User: The site on this PilT protein domain protein from Granulicella mallensis mixes exposed hydrophobic side chains with charges of both signs, across helices and loops. How does a binder cover the greasy parts without leaving a charge unpartnered?
The target is: MRVLVDGHAFVWALLQDPRVSKKARSILFSEEHELFFSLATLWELSLKIRLGKLRNLTSSIAYLNDELAEYRITVLPITYQDILTVEHLESHHRDPFDRVLIAQAINNSLTLLTNDSNIKLYSNVTTLW
The starting minibinder, 82 residues long, is: SRRRTRAEREERVRELIASSDISEEERSLRLRSFEIGLKGGDPGLEEAEVRLELLKLYPPEEAAEALREYEEAIAAARAAQQ

Predicted starting complex, target first:
């Protein structure tokens, strides 16, 4: 499978957080799948660290980037096409980072690894958890 | 580039937990959960109970579904041991 990883899912899995399902953990740590991560998600995590809102990884986004590389997770840049796709997304919620993530899943034909109930409302995105 | 060994990956998890901006209660629970998982085999009831205690530290809206799953799993495991 080609899987786009939610930012919390990866951080939680590194810490063995029980909020990650067994299926999600299996996908993240199996070498059978192509794993992707959004640059928008790295930006979101950087902001959360600066604001003191990310309890588990507050020191540096550089540490997370090293872990992404170790687990062969490809970081996707944000493209002009992603921005155009965001403009035409259904209006189920307003989180700009989630909307970019959804747009990238659509544009790159990726399954989105997330437990977010608002993301499940998008009919043109496949989600797993 | 060189892949980390299993021991190196395990040590990085301990370092991440140690350096995280979390309470000492949460840190202790995460370390216990990790070390139980390293023993191999089915981590079973002990790990499930530690993870349940960890989930109680989160806001209910973030943890409610996982809490129900772990409570049900623990109840089922205890029944099977009787």
């Amino acid at each position: 499978m080609r899987v786009l990883v939610d930012g919390h899912a990866f951080v939680w899995a590194l810490l063995q957080d029980p909020r990650v399902s067994k299926k999600a953990r299996s996908i993240l740590f199996s070498e059978e799948h192509e794993l992707f991560f959004s640059l928008a998600t790295l930006w979101e995590l950087s902001l959360k660290i600066r604001l003191g809102k990310l309890r588990n990884l507050t020191s540096s986004i550089a540490y997370l980037n090293d872990e992404l590389a170790e687990y062969r997770i490809t970081v996707l840049p944000i493209t002009y096409q992603d921005i155009l796709t965001v403009e035409h997304l259904e209006s189920h919620h307003r989180d700009p980072f989630d909307r970019v993530l959804i747009a990238q899943a659509i544009n790159n034909s990726l399954t989105l690894l997330t437990n977010d109930s608002n993301i499940k409302l998008y009919s043109n995105v496949t989600t797993l958890w | 580039s060189r892949r980390r060994t299993r021991a190196e990956r395990e040590e990085r998890v301990r370092e991440l937990i140690a350096s995280s901006d979390i309470s000492e209660e949460e840190r202790s629970l995460r370390l216990r959960s990790f070390e139980i998982g390293l023993k191999g085999g089915d981590p079973g009831l002990e790990e499930a109970e530690v993870r349940l205690e960890l989930l109680k530290l989160y806001p209910p809206e973030e943890a409610a579904e996982a809490l129900r799953e772990y409570e049900e799993a623990i109840a089922a495991a205890r029944a099977a041991q009787q």

Model: It has to match shape and charge together. At the start, binder Arg3, Arg4 and Arg12 pair with target Glu67 and Glu70. Binder helix 3 lies against target Pro18, while binder Glu26 and Glu62 meet target Arg55 and Arg19. All structures and binding effects here are computed by a model, and none is measured.

User: What do the binder changes L16Y and L55V do?

Model: Predicted affinity is essentially unchanged, so the start remains the current lead. In helix 1, Leu16 rests against target Leu15 and Tyr63; tyrosine keeps Leu15 and trades Tyr63 for Leu57. Val55, in helix 3, still reaches target Pro18. Hydrogen bonds appear elsewhere while binder Tyr58 loses its bond to target Asp17, so gains and losses may cancel.

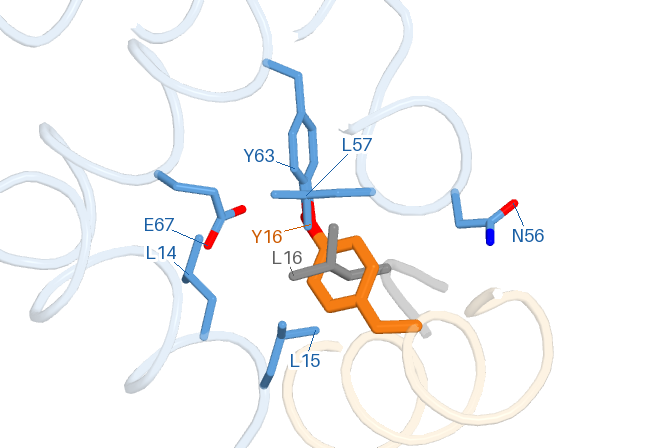
L16Y beside target Leu15, Leu57 and Tyr63, with the old side chain gray, the new one orange and target residues blue. These views use one predicted model apiece and draw its polar contacts as dashes; some don't hold up in repeat predictions, and the text doesn't count them.

User: How about I17Y, I22P and E26K?

Model: The modelled interaction gets much weaker, with no reliable placement. The two isoleucines only graze target Leu15 and Asn56, but Glu26, in helix 2, has a salt bridge to target Arg55. Lysine could turn that attraction into repulsion, though the bulky tyrosine or rigid proline may also contribute.

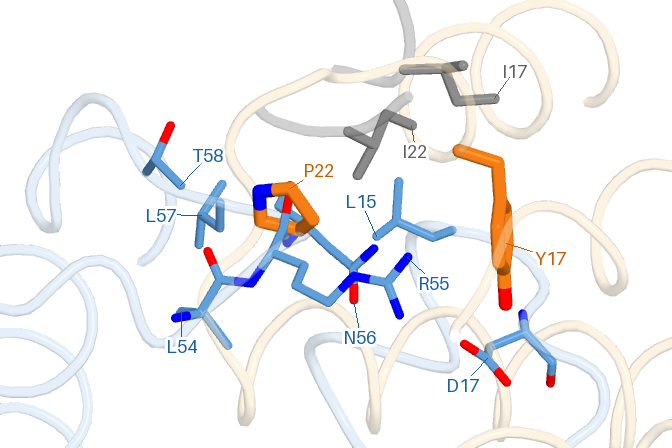
I17Y and I22P laid onto the earlier pose, near target Leu15, Arg55 and Asn56.

User: And R30M with R51V?

Model: The pair is predicted to be damaging, and the binder's position becomes uncertain. In the lead, Arg30 of helix 2 bonds to the backbone of target Leu15 and pairs with Asp17, while Arg51 of helix 3 covers target Pro18. Both replacements lack hydrogen-bonding side chains, and valine is much shorter. Either could be responsible.

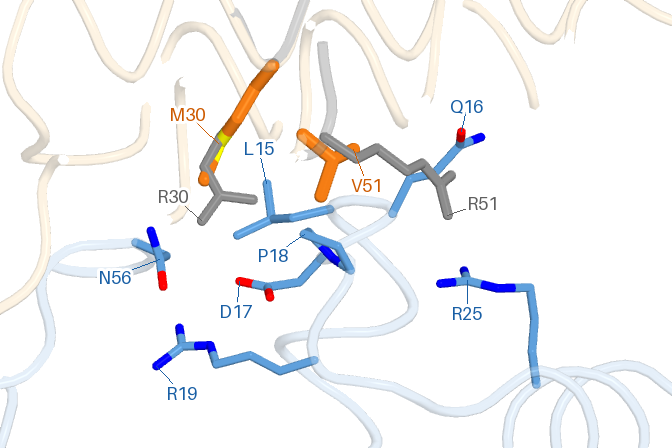
R30M and R51V on the earlier pose, with target Leu15, Asp17 and Pro18.

User: What happens with R9Q, I22V and R51L?

Model: This variant is less likely to bind, by the model, which cannot place it firmly. Binder Arg9 only brushes target Glu70 and Tyr71, as Ile22 does Asn56. Arg51's contact with target Pro18 is more substantial, making it a suspect, but this round cannot separate the three.

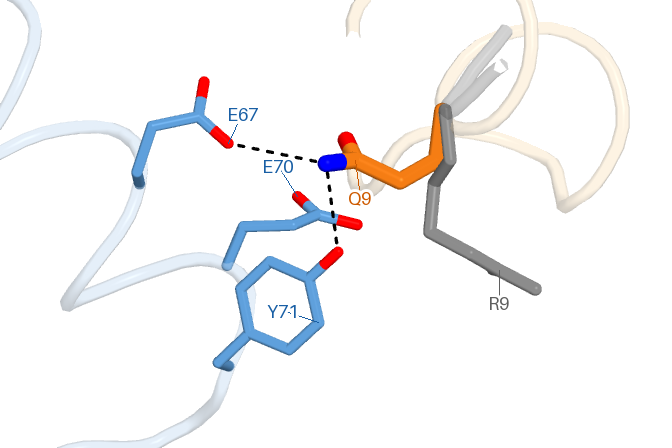
R9Q near target Glu67, Glu70 and Tyr71.

User: What about R4Q and Y70H?

Model: Predicted affinity decreases, and no dependable pose emerges. Arg4, in the binder's opening loop, bridges target Glu67 and Glu70, which neutral glutamine cannot do through charge. In helix 4, histidine would offer target Pro18 a smaller, more polar ring than Tyr70 does.

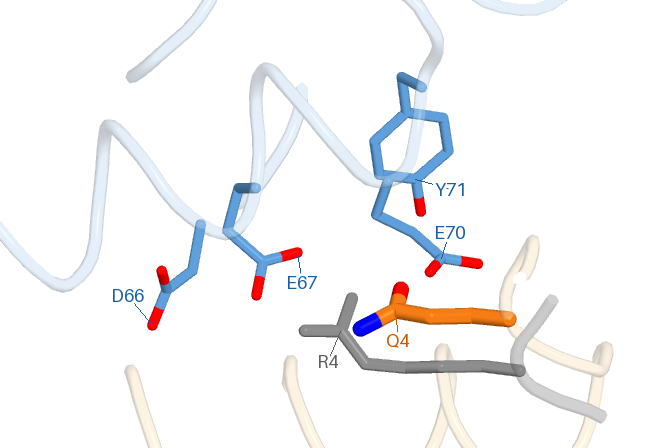
R4Q laid onto the earlier pose, beside target Glu67 and Glu70.

User: And E62S alone?

Model: It is predicted to be tolerated, without displacing the lead. The salt bridge from Glu62 in helix 4 to target Arg19 becomes a serine hydrogen bond, and binder Leu55 now leans on Arg19 too. A neutral polar partner seems sufficient here.

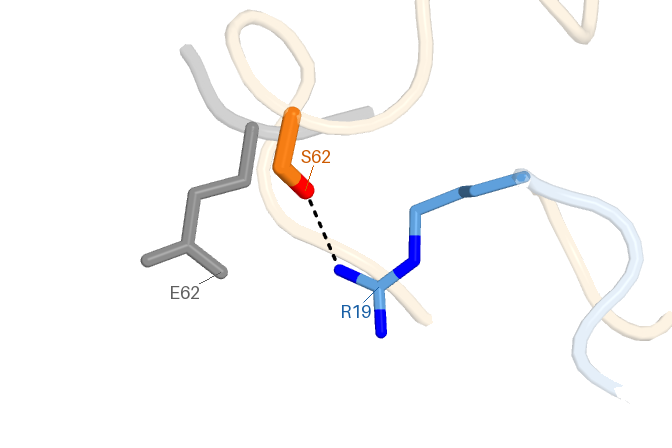
E62S next to target Arg19.

User: How do R51M, L54H and L55M fare?

Model: They are predicted to bind worse, with the docking left unresolved. All three original residues lie in helix 3, against target Pro18. A proline ring suits close nonpolar contact, which polar histidine and two flexible methionines may provide less well.

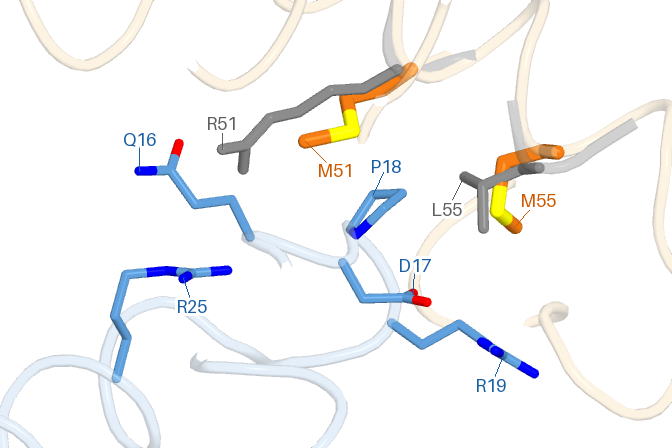
R51M and L55M on the earlier pose, around target Pro18 and Arg19.

User: What comes of D21Y, R30M and Y70V?

Model: The modelled interaction stays about as strong, and the lead stands. Tyr21 keeps the binder loop's backbone hydrogen bond to target Arg55 and adds side-chain contact with it. Met30 gives up arginine's polar bonds, and Val70 no longer reaches target Pro18. Binder Arg51 gains bonds to the backbone of target Pro18 and Val20, perhaps compensating.

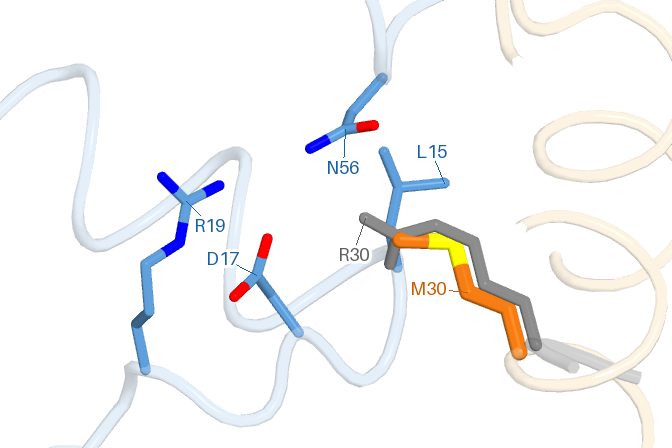
R30M near target Leu15, Asp17 and Arg19.

User: What does Y58H do by itself?

Model: Predicted affinity falls, and the pose is no longer trustworthy. Tyr58, in a binder loop, hydrogen-bonds to target Asp17 and lies against Asp17, Arg19 and Arg55. Histidine probably cannot span that surface. The first round lost the hydrogen bond at no net cost, so the ring's reach may matter more.

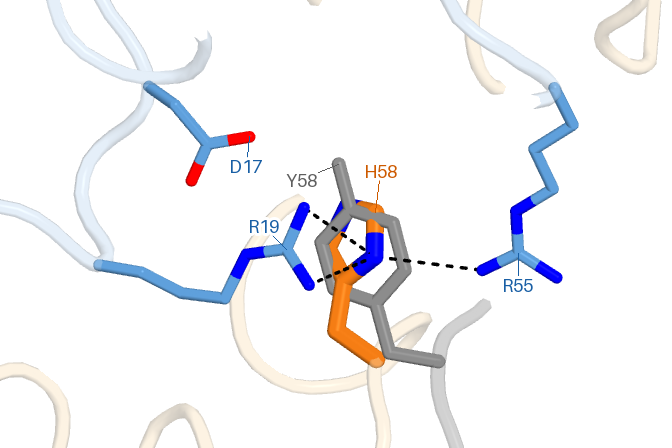
Y58H among target Asp17, Arg19 and Arg55.

User: And E26R with L55M?

Model: The design is far less likely to bind, by the model, and finds no settled position. Arginine puts a positive charge where Glu26 pairs with target Arg55, while methionine alters a contact with target Pro18. Both charge reversals at binder position 26 accompany large losses, suggesting repulsion, though neither comes alone.

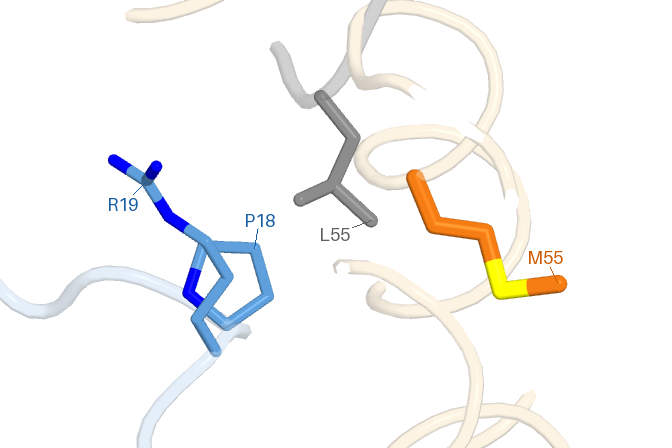
L55M beside target Pro18 and Arg19.

User: What about R4I, R12M and S20K?

Model: The modelled interaction weakens, leaving no credible pose to inspect. Binder Arg4 and Arg12 supply salt bridges to target Glu67, and Arg4 to Glu70 as well; nonpolar replacements cannot. Lysine also displaces little Ser20, which bonds to the backbone of target Asn56. Lost charge pairing is a plausible cause.

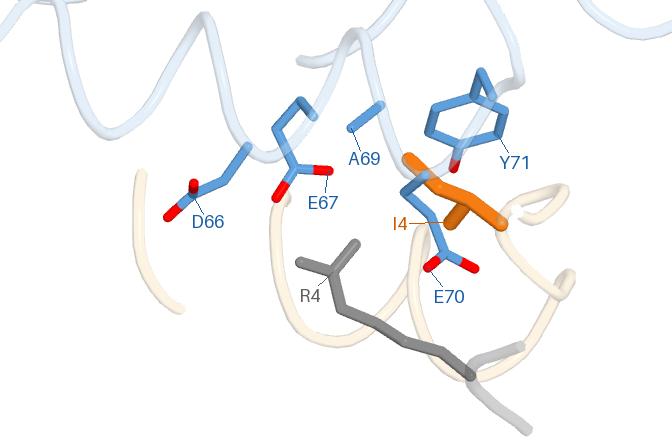
R4I laid onto the earlier pose, near target Glu67 and Glu70.

User: How do V13T, D21Y and R30M do?

Model: Predicted affinity increases, and this becomes the current lead. In helix 1, Val13 only skims target Leu14, whereas threonine's hydroxyl bonds to its backbone. Tyr21 keeps the backbone bond to target Arg55 and rests on Thr58. Met30 exchanges arginine's polar bonds for nonpolar contact with target Leu15. D21Y and R30M were neutral alongside Y70V, so adding Thr13, keeping Tyr70, or both may make the difference.

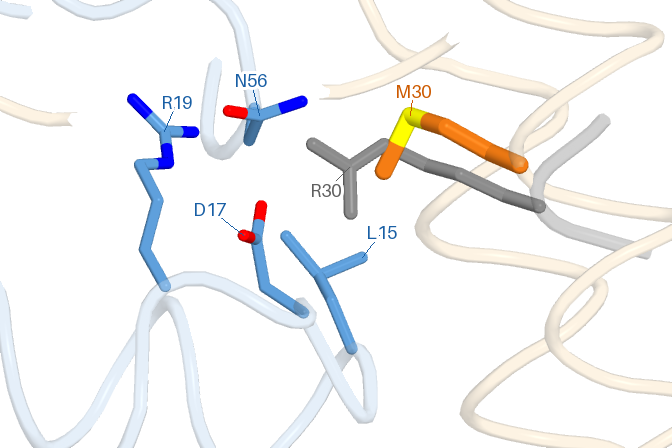
R30M with target Leu15, Asp17 and Asn56.

User: What does M30I do on that background?

Model: It is predicted to be advantageous, and it is carried forward. Met30 lies against target Leu15, yet isoleucine merely brushes Asn56, so local contact does not explain the gain. Elsewhere, binder Arg4 and Arg12 gain salt bridges to target Asp66, Arg4 releases Glu67, and binder Thr13 bonds to target Tyr63. The binder may be seating itself differently.

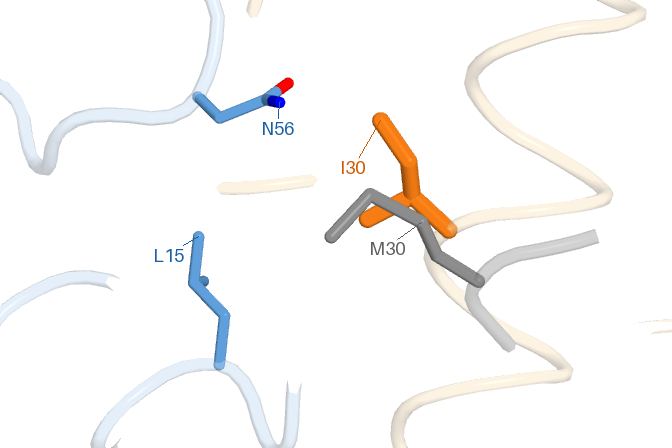
M30I near target Leu15 and Asn56.

User: And F34Y with E35D?

Model: The modelled interaction gets much stronger, giving a new lead. In helix 2, Tyr34 covers target Leu15 and Gln16 as phenylalanine did, and neither acid at position 35 holds a lasting target contact. Binder Leu16 and Ser19 gain hydrogen bonds to target Thr58, while binder Glu26 loses its bridge to Arg55. The benefit may be indirect, and neither change can claim it alone.

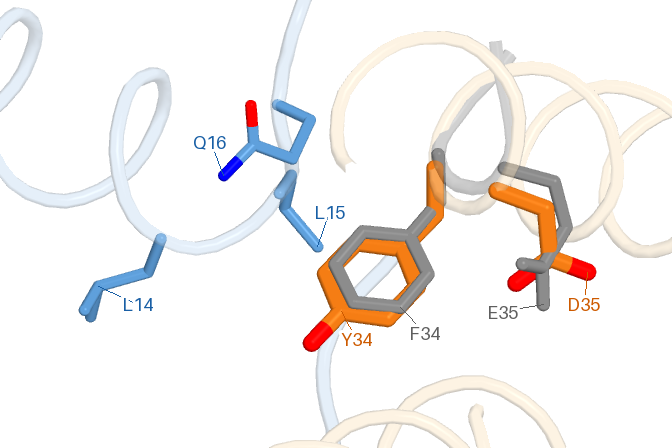
F34Y and E35D, with target Leu14, Leu15 and Gln16.

User: What follows from L16F, L38F and R51Y?

Model: Predicted affinity drops sharply, and the arrangement becomes doubtful. In the lead, Leu16 fits against target Thr58 and Tyr63, and Leu38 of helix 2 against Gln16. Arg51 covers target Pro18 and bonds to the Gln16 backbone. Three aromatic rings may crowd these contacts, and tyrosine may not reproduce arginine's bond.

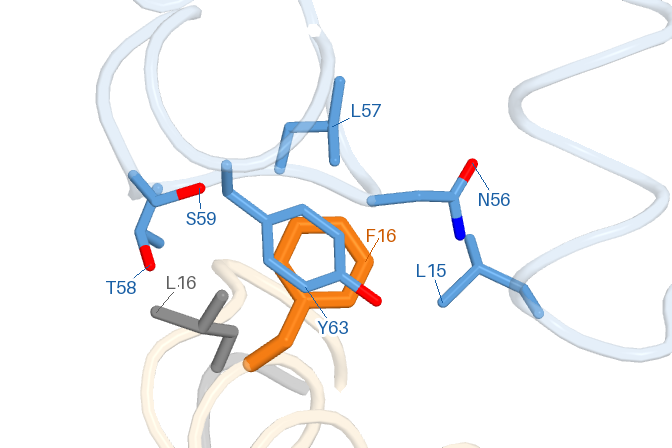
L16F near target Leu15, Thr58 and Tyr63.

User: How about R3N, L16W and E62Q?

Model: This set is predicted to bind far worse, and the binder shifts. Asn3 loses arginine's salt bridge to target Glu70. Trp16 contacts target Leu15, Leu57 and Tyr63 but forfeits the backbone bond to Thr58. Gln62 leaves target Trp12 and Arg19, though binder Glu69 picks up Arg19. Tryptophan's bulk may drive the shift, although tyrosine was tolerated here in the starting design.

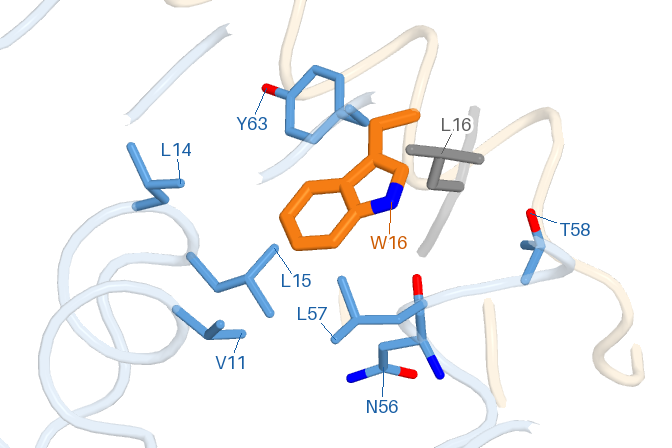
L16W among target Leu15, Leu57, Thr58 and Tyr63.

User: And G37E with R51Y?

Model: The pair is predicted to be severely damaging, with no convincing pose. Gly37, in helix 2, sits just within reach of target Gln16, where a glutamate may not fit. Tyr51 again removes the arginine that engages target Gln16 and Pro18. The two effects cannot be told apart.

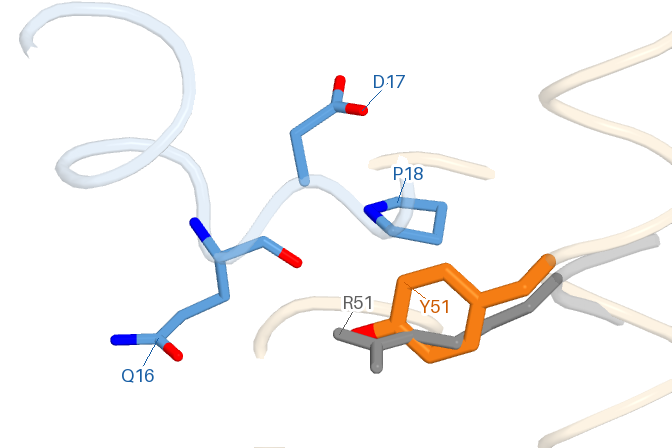
R51Y on the earlier pose, beside target Gln16, Asp17 and Pro18.

User: What does Y34W do?

Model: By the model, the binder is much less likely to bind, and its placement is unclear. Phenylalanine and tyrosine both fit against target Leu15 and Gln16, so tryptophan's wider double ring is probably too large for that space.

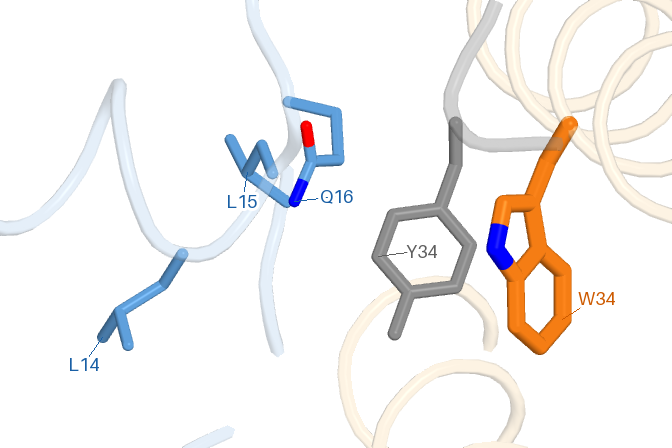
Y34W laid onto the earlier pose, near target Leu14, Leu15 and Gln16.

User: Which design comes out best overall?

Model: The one carrying V13T, D21Y, R30I, F34Y and E35D. It is predicted to bind far better than the start, with a confidently modelled interface.
Its sequence is: SRRRTRAEREERTRELIASSYISEEERSLILRSYDIGLKGGDPGLEEAEVRLELLKLYPPEEAAEALREYEEAIAAARAAQQ

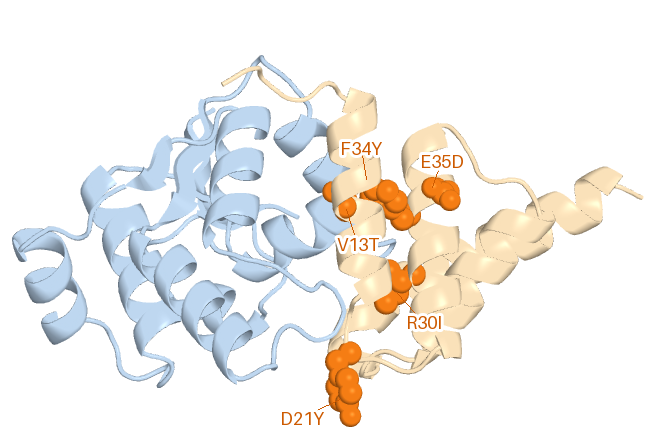
The whole final complex, with the target pale blue, the binder pale orange and side chains that differ from the start as orange spheres.

User: So what does this target want from a binder?

Model: The predictions favor close coverage of the target loop from Gln16 to Arg19. Binder Arg51, Leu54, Leu55 and Tyr70 surround Pro18, while Tyr58 spans Asp17 and Arg19. Tyr58 has direct support from a single change. Every variant replacing Arg51 fares worse, though always with other changes. Position 62 offers Arg19 a polar partner, with serine tolerated in the starting design.

Against target Leu15 and Gln16, they favor a single aromatic ring at binder position 34, with Tyr34 and Asp35 as the best pair tried. Isoleucine beats methionine at position 30. Binder Leu16, Ser19, Ser20 and Tyr21 hold target Arg55 and Thr58 through backbone hydrogen bonds, and small, polar Thr13 bonds to target Tyr63. Arginines at binder positions 3, 4, 9 and 12 complement target Asp66, Glu67 and Glu70.

The clearest changes to avoid are tryptophan at binder position 34 and histidine at 58. Combined changes also argue, less firmly, against positive charge at 26, stripping the arginines that face the acidic helix, and adding bulk at 16, 37 or 38 in the final design.